An antibody Fv against a MarR family transcriptional regulator

The binder covered two helices and their connecting loop on a MarR family DNA-binding transcriptional regulator from Cytophagales. This surface mixed acidic side chains with exposed hydrophobic ones. All structures here were modeled, so every effect on binding is a prediction rather than a measurement.

Target sequence: MPKEEFNPLALKEQICFPIYATSRLITRLYQPLLDEIGLTYTQYLVMMVLWENDNQKVTEIGNRLFLNTNTLTPLLNKLIQKKLISKQRDESDERAFIVTLSEEGKAMKTSAECIPEKLAQSVDIPLEEVALVKSAMWKFLNSVRD

Starting antibody, numbered sequentially along each chain: VH: QVQLQESGPGLVKPSETLSLTCTVSGFSLSNSALHWVRQAPGKGLEWLGVIILAEHPYYNTPFTSRLTISVDTSKNQFSLKLSSVTAADTAVYYCARSDESAFNHWGQGTLVTVSS VL: EIVLTQSPDFQSVTPKEKVTITCRASQSVFKQLHWYQQKPDQSPKLLIKHASESVSGIPSRFSGSGSGTDFTLTINSLEAEDAATYYCQQTNGYHHTFGQGTKLEIK

Predicted complex (target, then binder):
């Protein structure tokens, strides 16, 4: 169309809006699955970090999740209230805190193992496309966090 | 021309590791979803797993502790290793490539027998 | 795990007849359901992808329909060369599952 101008502010031309919208919508898809184990999405992310490696510093968890301590502390407090984790001062560094899974927190891993598959089954996207998106998003994350 | 070809020993002893290689041509391993499927004699097809974009493996649940799928892009090969085999692992093993999840290219299959 | 149940397990059919094979999924797979033909001592061959999409080089007598949990493969005028085992496959999520198979023989 010779009179049609490119609009750099058109929503459909933005690469970042689909990223934002997908993040919000995927979190919403998680919620019915996570309600069965009593977690919010961000609480679930903390648990996943600890299920990979227990006994981590609060700062290490924050770095893994792209969260600062001010955002992370309320999440940890909620998980402590649920008796899924504990937090203790590091013996070798009094300014650091170590987060440890409780026995209930360790046991919850089994209940959570089906959640990634069930989420994947709730969207009509071939696994090949999911893998492409994952690869591209990690390239973005690595480019901007450093 | 897309081609896939399985190779490996036809006989494996119990408790050992079954090792197979699929040699490919006509496409890039780095842009592909590549699967292993097996079929026990007289039985149906069983999906074992996939490796996607040469780096993202996904395994069928019963095999997660015994199965490794890997890629050697320099040789145009991807491989299956299945540890601790028993007679129940006797089957024809196929490699396949998928597009939009449909398995549109298959190797010819190779029979692996697990026997003393 | 998503289970696929095919019906019938076996059918003996007369050439030129219409044949219908069904595949029922234990939960919705949308249209991520594919059909394969396997002749004795051969690799499977893709017949229909995404429930109903044609595949290049496959005779037009093969068609597929369905979505969600109920799927059908139809062979509109059976030919002798269609004697084979037929499998449905679902690819929803991280796991892929095959049905148990349907064997067609010619009377």
């Amino acid at each position: 169309m010779p009179k049609e101008e490119f609009n750099p502010l058109a929503l459909k031309e933005q690469i970042c809006f689909p990223i934002y919208a997908t993040s919000r919508l995927i979190t919403r898809l998680y919620q019915p699955l996570l309600d069965e184990i009593g977690l919010t999405y961000t609480q679930y992310l903390v648990m996943m970090v600890l299920w990979e490696n227990d006994n981590q510093k609060v700062t290490e968890i924050g770095n893994r999740l792209f969260l600062n301590t001010n955002t992370l502390t309320p999440l940890l407090n909620k998980l402590i209230q649920k008796k899924l984790i504990s937090k203790q001062r590091d013996e070798s560094d009094e300014r650091a805190f170590i987060v440890t899974l409780s026995e209930e927190g360790k046991a919850m891993k089994t209940s959570a193992e089906c959640i990634p598959e069930k989420l994947a089954q709730s969207v009509d996207i071939p696994l090949e496309e999911v893998a492409l998106v994952k690869s591209a998003m990690w390239k973005f994350l690595n480019s901007v966090r450093d | 021309q897309v081609q896939l070809q399985e190779s490996g020993p036809g006989l494996v002893k119990p408790s050992e590791t079954l090792s197979l290689t699929c040699t490919v041509s006509g496409f890039s391993l780095s842009n592909s979803a590549l699967h292993w499927v097996r079929q026990a004699p007289g039985k149906g097809l069983e999906w074992l797993g996939v490796i996607i974009l040469a780096e993202h493996p996904y395994y069928n649940t019963p095999f997660t502790s015994r199965l490794t799928i890997s890629v050697d892009t320099s040789k145009n090969q991807f491989s299956l290793k299945l540890s601790s085999v028993t007679a129940a692992d006797t089957a024809v093993y196929y490699c396949a490539r998928s597009d939009e999840s449909a398995f549109n290219h298959w190797g010819q299959g190779t029979l692996v027998t697990v026997s003393s | 795990e998503i289970v696929l149940t095919q019906s019938p397990d076996f059918q003996s059919v007369t050439p030129k007849e219409k044949v219908t094979i069904t595949c029922r999924a234990s939960q919705s797979v949308f249209k991520q359901l594919h059909w394969y033909q396997q002749k004795p001592d051969q690799s499977p061959k893709l017949l229909i992808k995404h429930a109903s999409e044609s595949v290049s080089g496959i005779p037009s007598r093969f068609s597929g329909s369905g979505s969600g949990t109920d799927f059908t493969l139809t062979i509109n005028s059976l030919e002798a060369e269609d004697a084979a085992t037929y499998y449905c496959q679902q690819t929803n999520g991280y796991h892929h599952t095959f049905g148990q198979g349907t064997k067609l023989e010619i009377k």

At the start, heavy-chain S98 and S101 hydrogen-bonded to target E128, while heavy-chain I52, L53 and Y58 together covered target L127, A131 and L132. The light chain lay mainly along target P116 to D124.

Trial 1 combined heavy-chain H56F and E100L, and was predicted to stabilize the complex. The histidine had only grazed the target, whereas phenylalanine packed against target K134 and S135. Leucine rested on target P126 and E129, with a backbone hydrogen bond to E128. Better packing and one less negative charge near an acidic patch probably helped, though neither edit was tested alone. Both were carried forward.

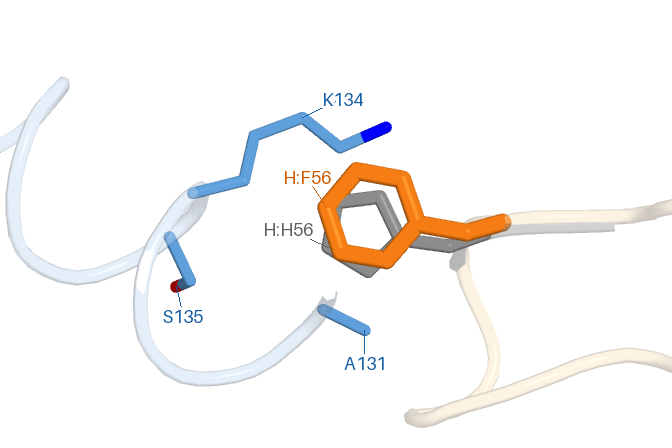
Heavy-chain H56F is shown beside target A131, K134 and S135, with the old side chain gray, the new one orange and target residues blue. Only one of the repeated predictions is pictured each time, with dashes for its possible hydrogen bonds; the text goes by what most predictions agree on, which may be fewer bonds.

In trial 2, heavy-chain L100E and light-chain Y94E left predicted stability about the same as in the best design so far. The restored glutamate lost leucine's packing. Light-chain E94 gave up the tyrosine's packing on target P116, E117 and L127 but kept A120, and made a backbone hydrogen bond to E117 despite their like charges. The contacts did not explain why these losses cost so little. Neither edit was kept.

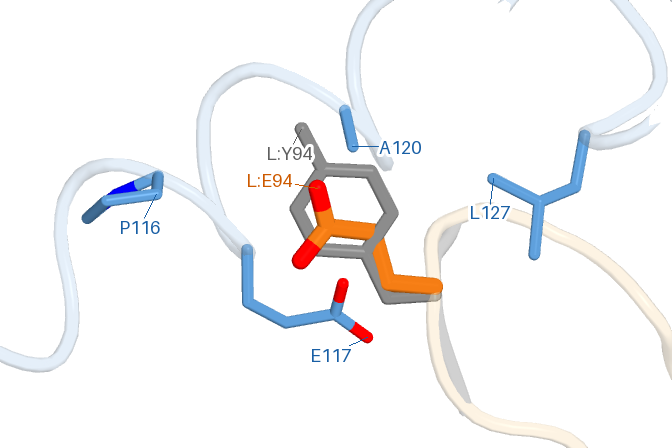
Light-chain Y94E is shown with target P116, E117, A120 and L127.

Trial 3 paired heavy-chain Y58M with light-chain N92Q, and was predicted to destabilize the complex greatly. The tyrosine had touched target L127 and hydrogen-bonded to K134, while the asparagine had bonded to the backbone of target Q121. Methionine lacks the hydroxyl and glutamine may have overreached, but the variant could not be placed reliably. It was dropped.

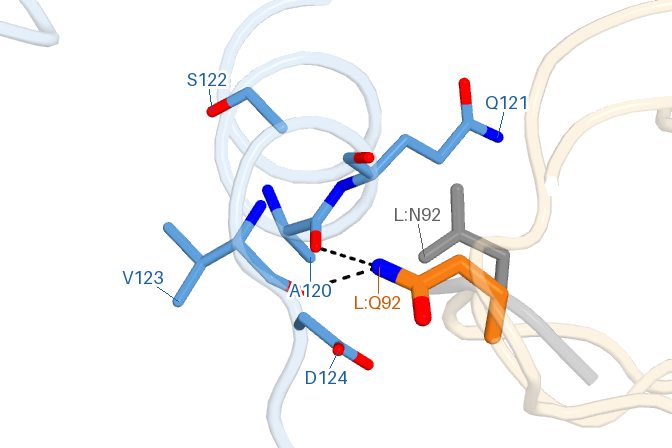
Light-chain N92Q is shown with target A120 through D124.

Heavy-chain S101N and light-chain G93D, in trial 4, brought a large predicted destabilization and were discarded. The serine had hydrogen-bonded to target E128, and the glycine had just reached target A120, Q121 and L127. The new contacts were uncertain, but either larger side chain may have lacked room.

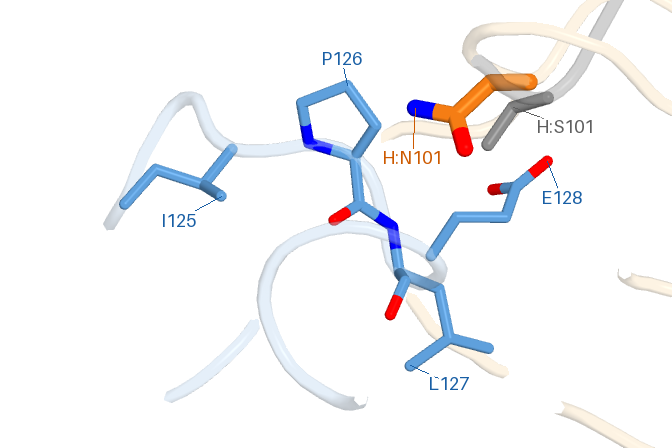
Heavy-chain S101N is laid onto the earlier design's pose beside target I125 through E128.

Trial 5 introduced heavy-chain S98L and light-chain Q32I, which were predicted to destabilize the complex severely. The serine had hydrogen-bonded to target E128 and the glutamine to target D124. No dependable structure emerged, but hydrocarbon side chains could supply neither bond. The edits were not retained.

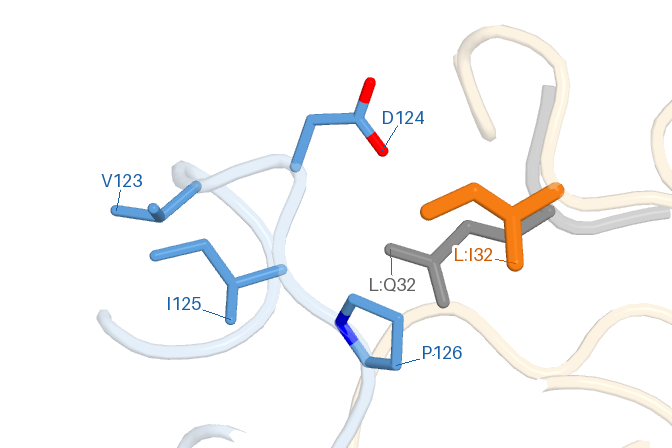
Light-chain Q32I is laid onto the earlier design's pose beside target V123 through P126.

With light-chain F30H and Q32Y in trial 6, predicted stability fell sharply, and the pair was set aside. The phenylalanine had lain across target S122, V123 and D124, next to the glutamine's hydrogen bond. A more polar ring and a bulkier neighbor may have fitted this stretch poorly, although their placement was unresolved.

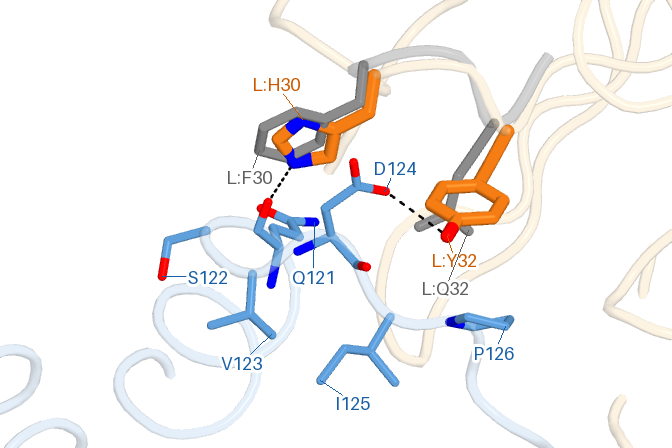
Light-chain F30H and Q32Y are shown with target Q121 through P126.

Trial 7, light-chain F30R with Y94S, was predicted to destabilize the complex strongly and was dropped. It removed two aromatic rings, one from target S122 through D124 and one from target P116, E117, A120 and L127. Lost packing was a plausible cause, but there was no trustworthy model to check.

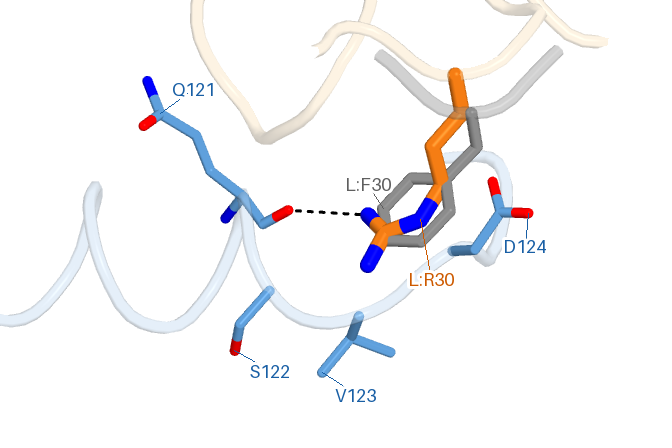
Light-chain F30R is shown with target Q121 through D124.

Trial 8 tested heavy-chain Y58L and light-chain Y94L, which were predicted to destabilize the complex, though less drastically. Heavy-chain L58 still touched target L127 but could not hydrogen-bond to K134. Light-chain L94 contacted target E117 and A120 but no longer P116 or L127. Elsewhere, heavy-chain I52 and F56 lost their packing on target E128 and S135, respectively, and light-chain H95 lost its backbone bond to target E117. The disturbance thus seemed to spread beyond the edits, which were not kept.

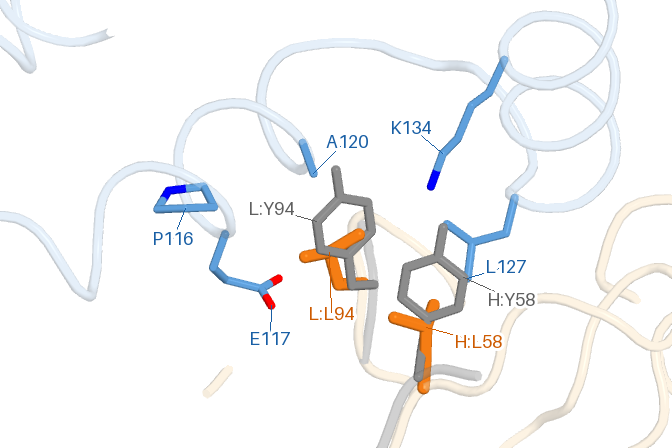
Light-chain Y94L and heavy-chain Y58L are shown with target P116, E117, A120, L127 and K134.

For trial 9, heavy-chain S101H and light-chain G93H, the prediction was a far less stable complex with no well-defined arrangement. Rings replaced the serine that bonded to target E128 and the glycine near target A120. As in trial 4, crowding at either site could have been responsible, and both edits were discarded.

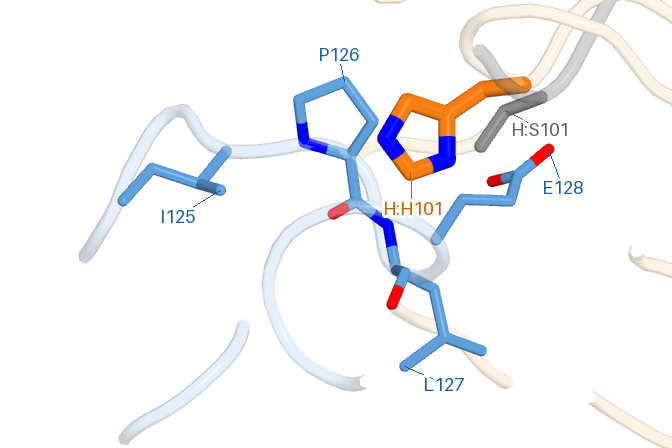
Heavy-chain S101H is laid onto the earlier design's pose beside target I125 through E128.

Trial 10 joined light-chain F30R to Y94E and was predicted to destabilize the complex greatly, so it was not kept. Its contacts could not be established. Because Y94E had been tolerated in trial 2, albeit with a different partner, suspicion fell on the loss of the phenylalanine's packing against target S122 through D124.

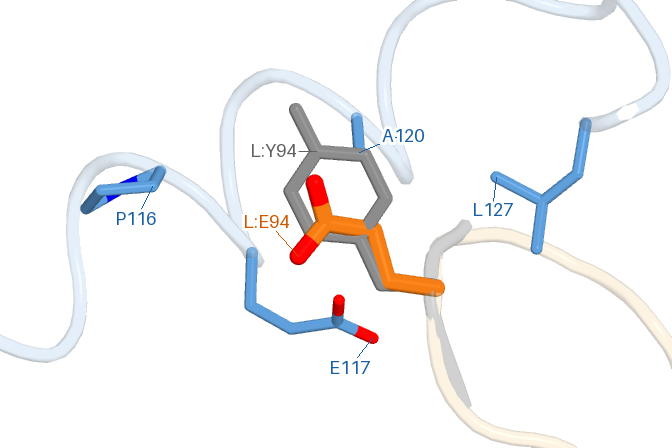
Light-chain Y94E is shown near target P116, E117, A120 and L127.

Heavy-chain I52W and S98Y made up trial 11, and a large predicted destabilization ruled them out. The isoleucine had fitted against target L127, E128 and A131, and the serine had bonded to E128. Two big rings may have crowded that glutamate, though the model was too uncertain to show it.

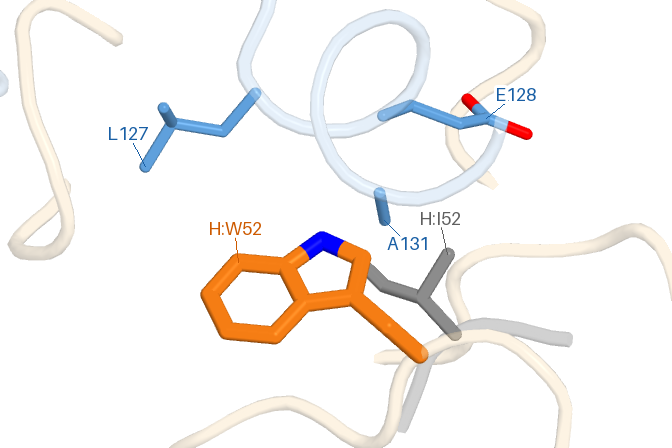
Heavy-chain I52W is shown with target L127, E128 and A131.

In trial 12, heavy-chain S98T and light-chain G93K were predicted to destabilize the complex severely and were dropped. Threonine retained a hydroxyl that could in principle reach target E128, so its extra methyl group or the long lysine near target A120 and Q121 may have interfered. No reliable structure separated these possibilities.

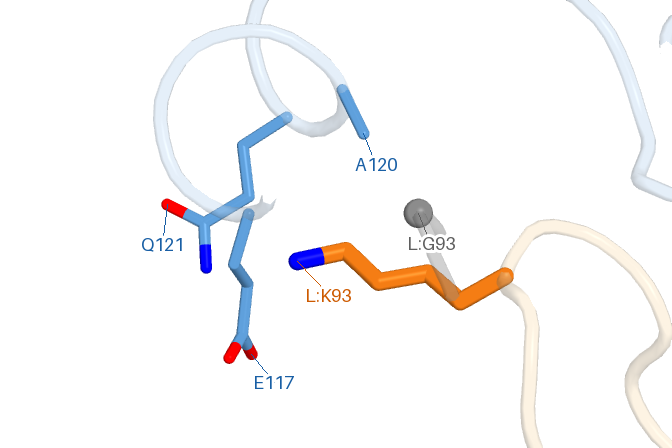
Light-chain G93K is shown with target E117, A120 and Q121.

Trial 13 brought heavy-chain S98H and light-chain Q32A, and predicted stability dropped steeply. As in trial 5, hydrogen-bond partners of target E128 and D124 were replaced together, which probably mattered, although the new contacts were unknown. The best design so far remained that of trial 1.

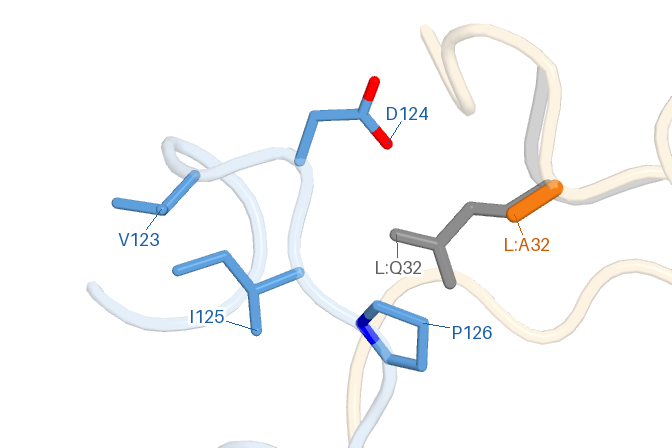
Light-chain Q32A is laid onto the earlier design's pose beside target V123 through P126.

Trial 14 paired heavy-chain S101G with light-chain Y94Q, and was predicted to stabilize the complex. Glycine lost the serine's side-chain bond to target E128 but kept the backbone one. Glutamine packed only on target A120 and made a backbone hydrogen bond to E117. These contacts did not readily explain the gain, but they suggested that neither the serine hydroxyl nor the tyrosine ring was essential. Both edits were carried forward.

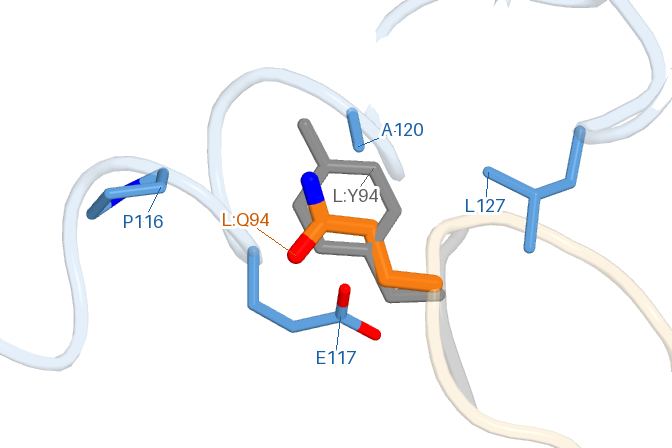
Light-chain Y94Q is shown with target P116, E117, A120 and L127.

Light-chain Q32K and H96F, in trial 15, were predicted to stabilize the complex relative to the best design so far. Where glutamine had hydrogen-bonded to target D124, lysine bonded to the backbone of V123 and I125 and lay against D124 and I125. Phenylalanine packed against target L127, which histidine had scarcely reached. A positive charge by an acidic loop and fuller cover for a leucine could each have helped. Both edits were kept.

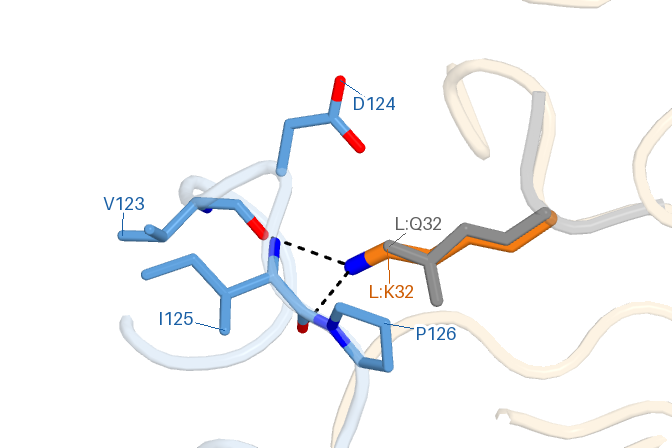
Light-chain Q32K is shown with target V123 through P126.

The design from trial 15 was the best overall, with a complex predicted to be far more stable than the starting one and a confidently modeled interface. It carried heavy-chain H56F, E100L and S101G, and light-chain Q32K, Y94Q and H96F.

Final sequence: VH: QVQLQESGPGLVKPSETLSLTCTVSGFSLSNSALHWVRQAPGKGLEWLGVIILAEFPYYNTPFTSRLTISVDTSKNQFSLKLSSVTAADTAVYYCARSDLGAFNHWGQGTLVTVSS VL: EIVLTQSPDFQSVTPKEKVTITCRASQSVFKKLHWYQQKPDQSPKLLIKHASESVSGIPSRFSGSGSGTDFTLTINSLEAEDAATYYCQQTNGQHFTFGQGTKLEIK

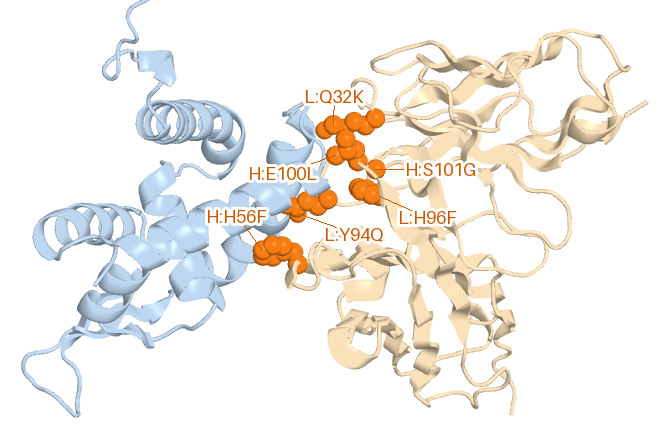
The whole final complex is shown with the target pale blue, the binder pale orange and the side chains that differ from the start as orange spheres.

The predictions favored hydrogen bonds to target E128 surrounded by hydrophobic packing. Heavy-chain S98 and the backbone of L100 and G101 supplied the bonds, with small residues preferred at 98 and 101. Heavy-chain I52 and Y58 and light-chain F96 covered target L127, while heavy-chain F56 and L100 extended the packing. Along the target loop, the favored light-chain residues were phenylalanine at 30, a long hydrogen-bond donor at 32 and asparagine at 92, whereas position 94 accepted glutamine or glutamate. The predictions argued against enlarging heavy-chain 52, 98 or 101 or light-chain 93, and against replacing light-chain F30 or heavy-chain Y58. Because edits always came in pairs, each single-position preference remained an inference.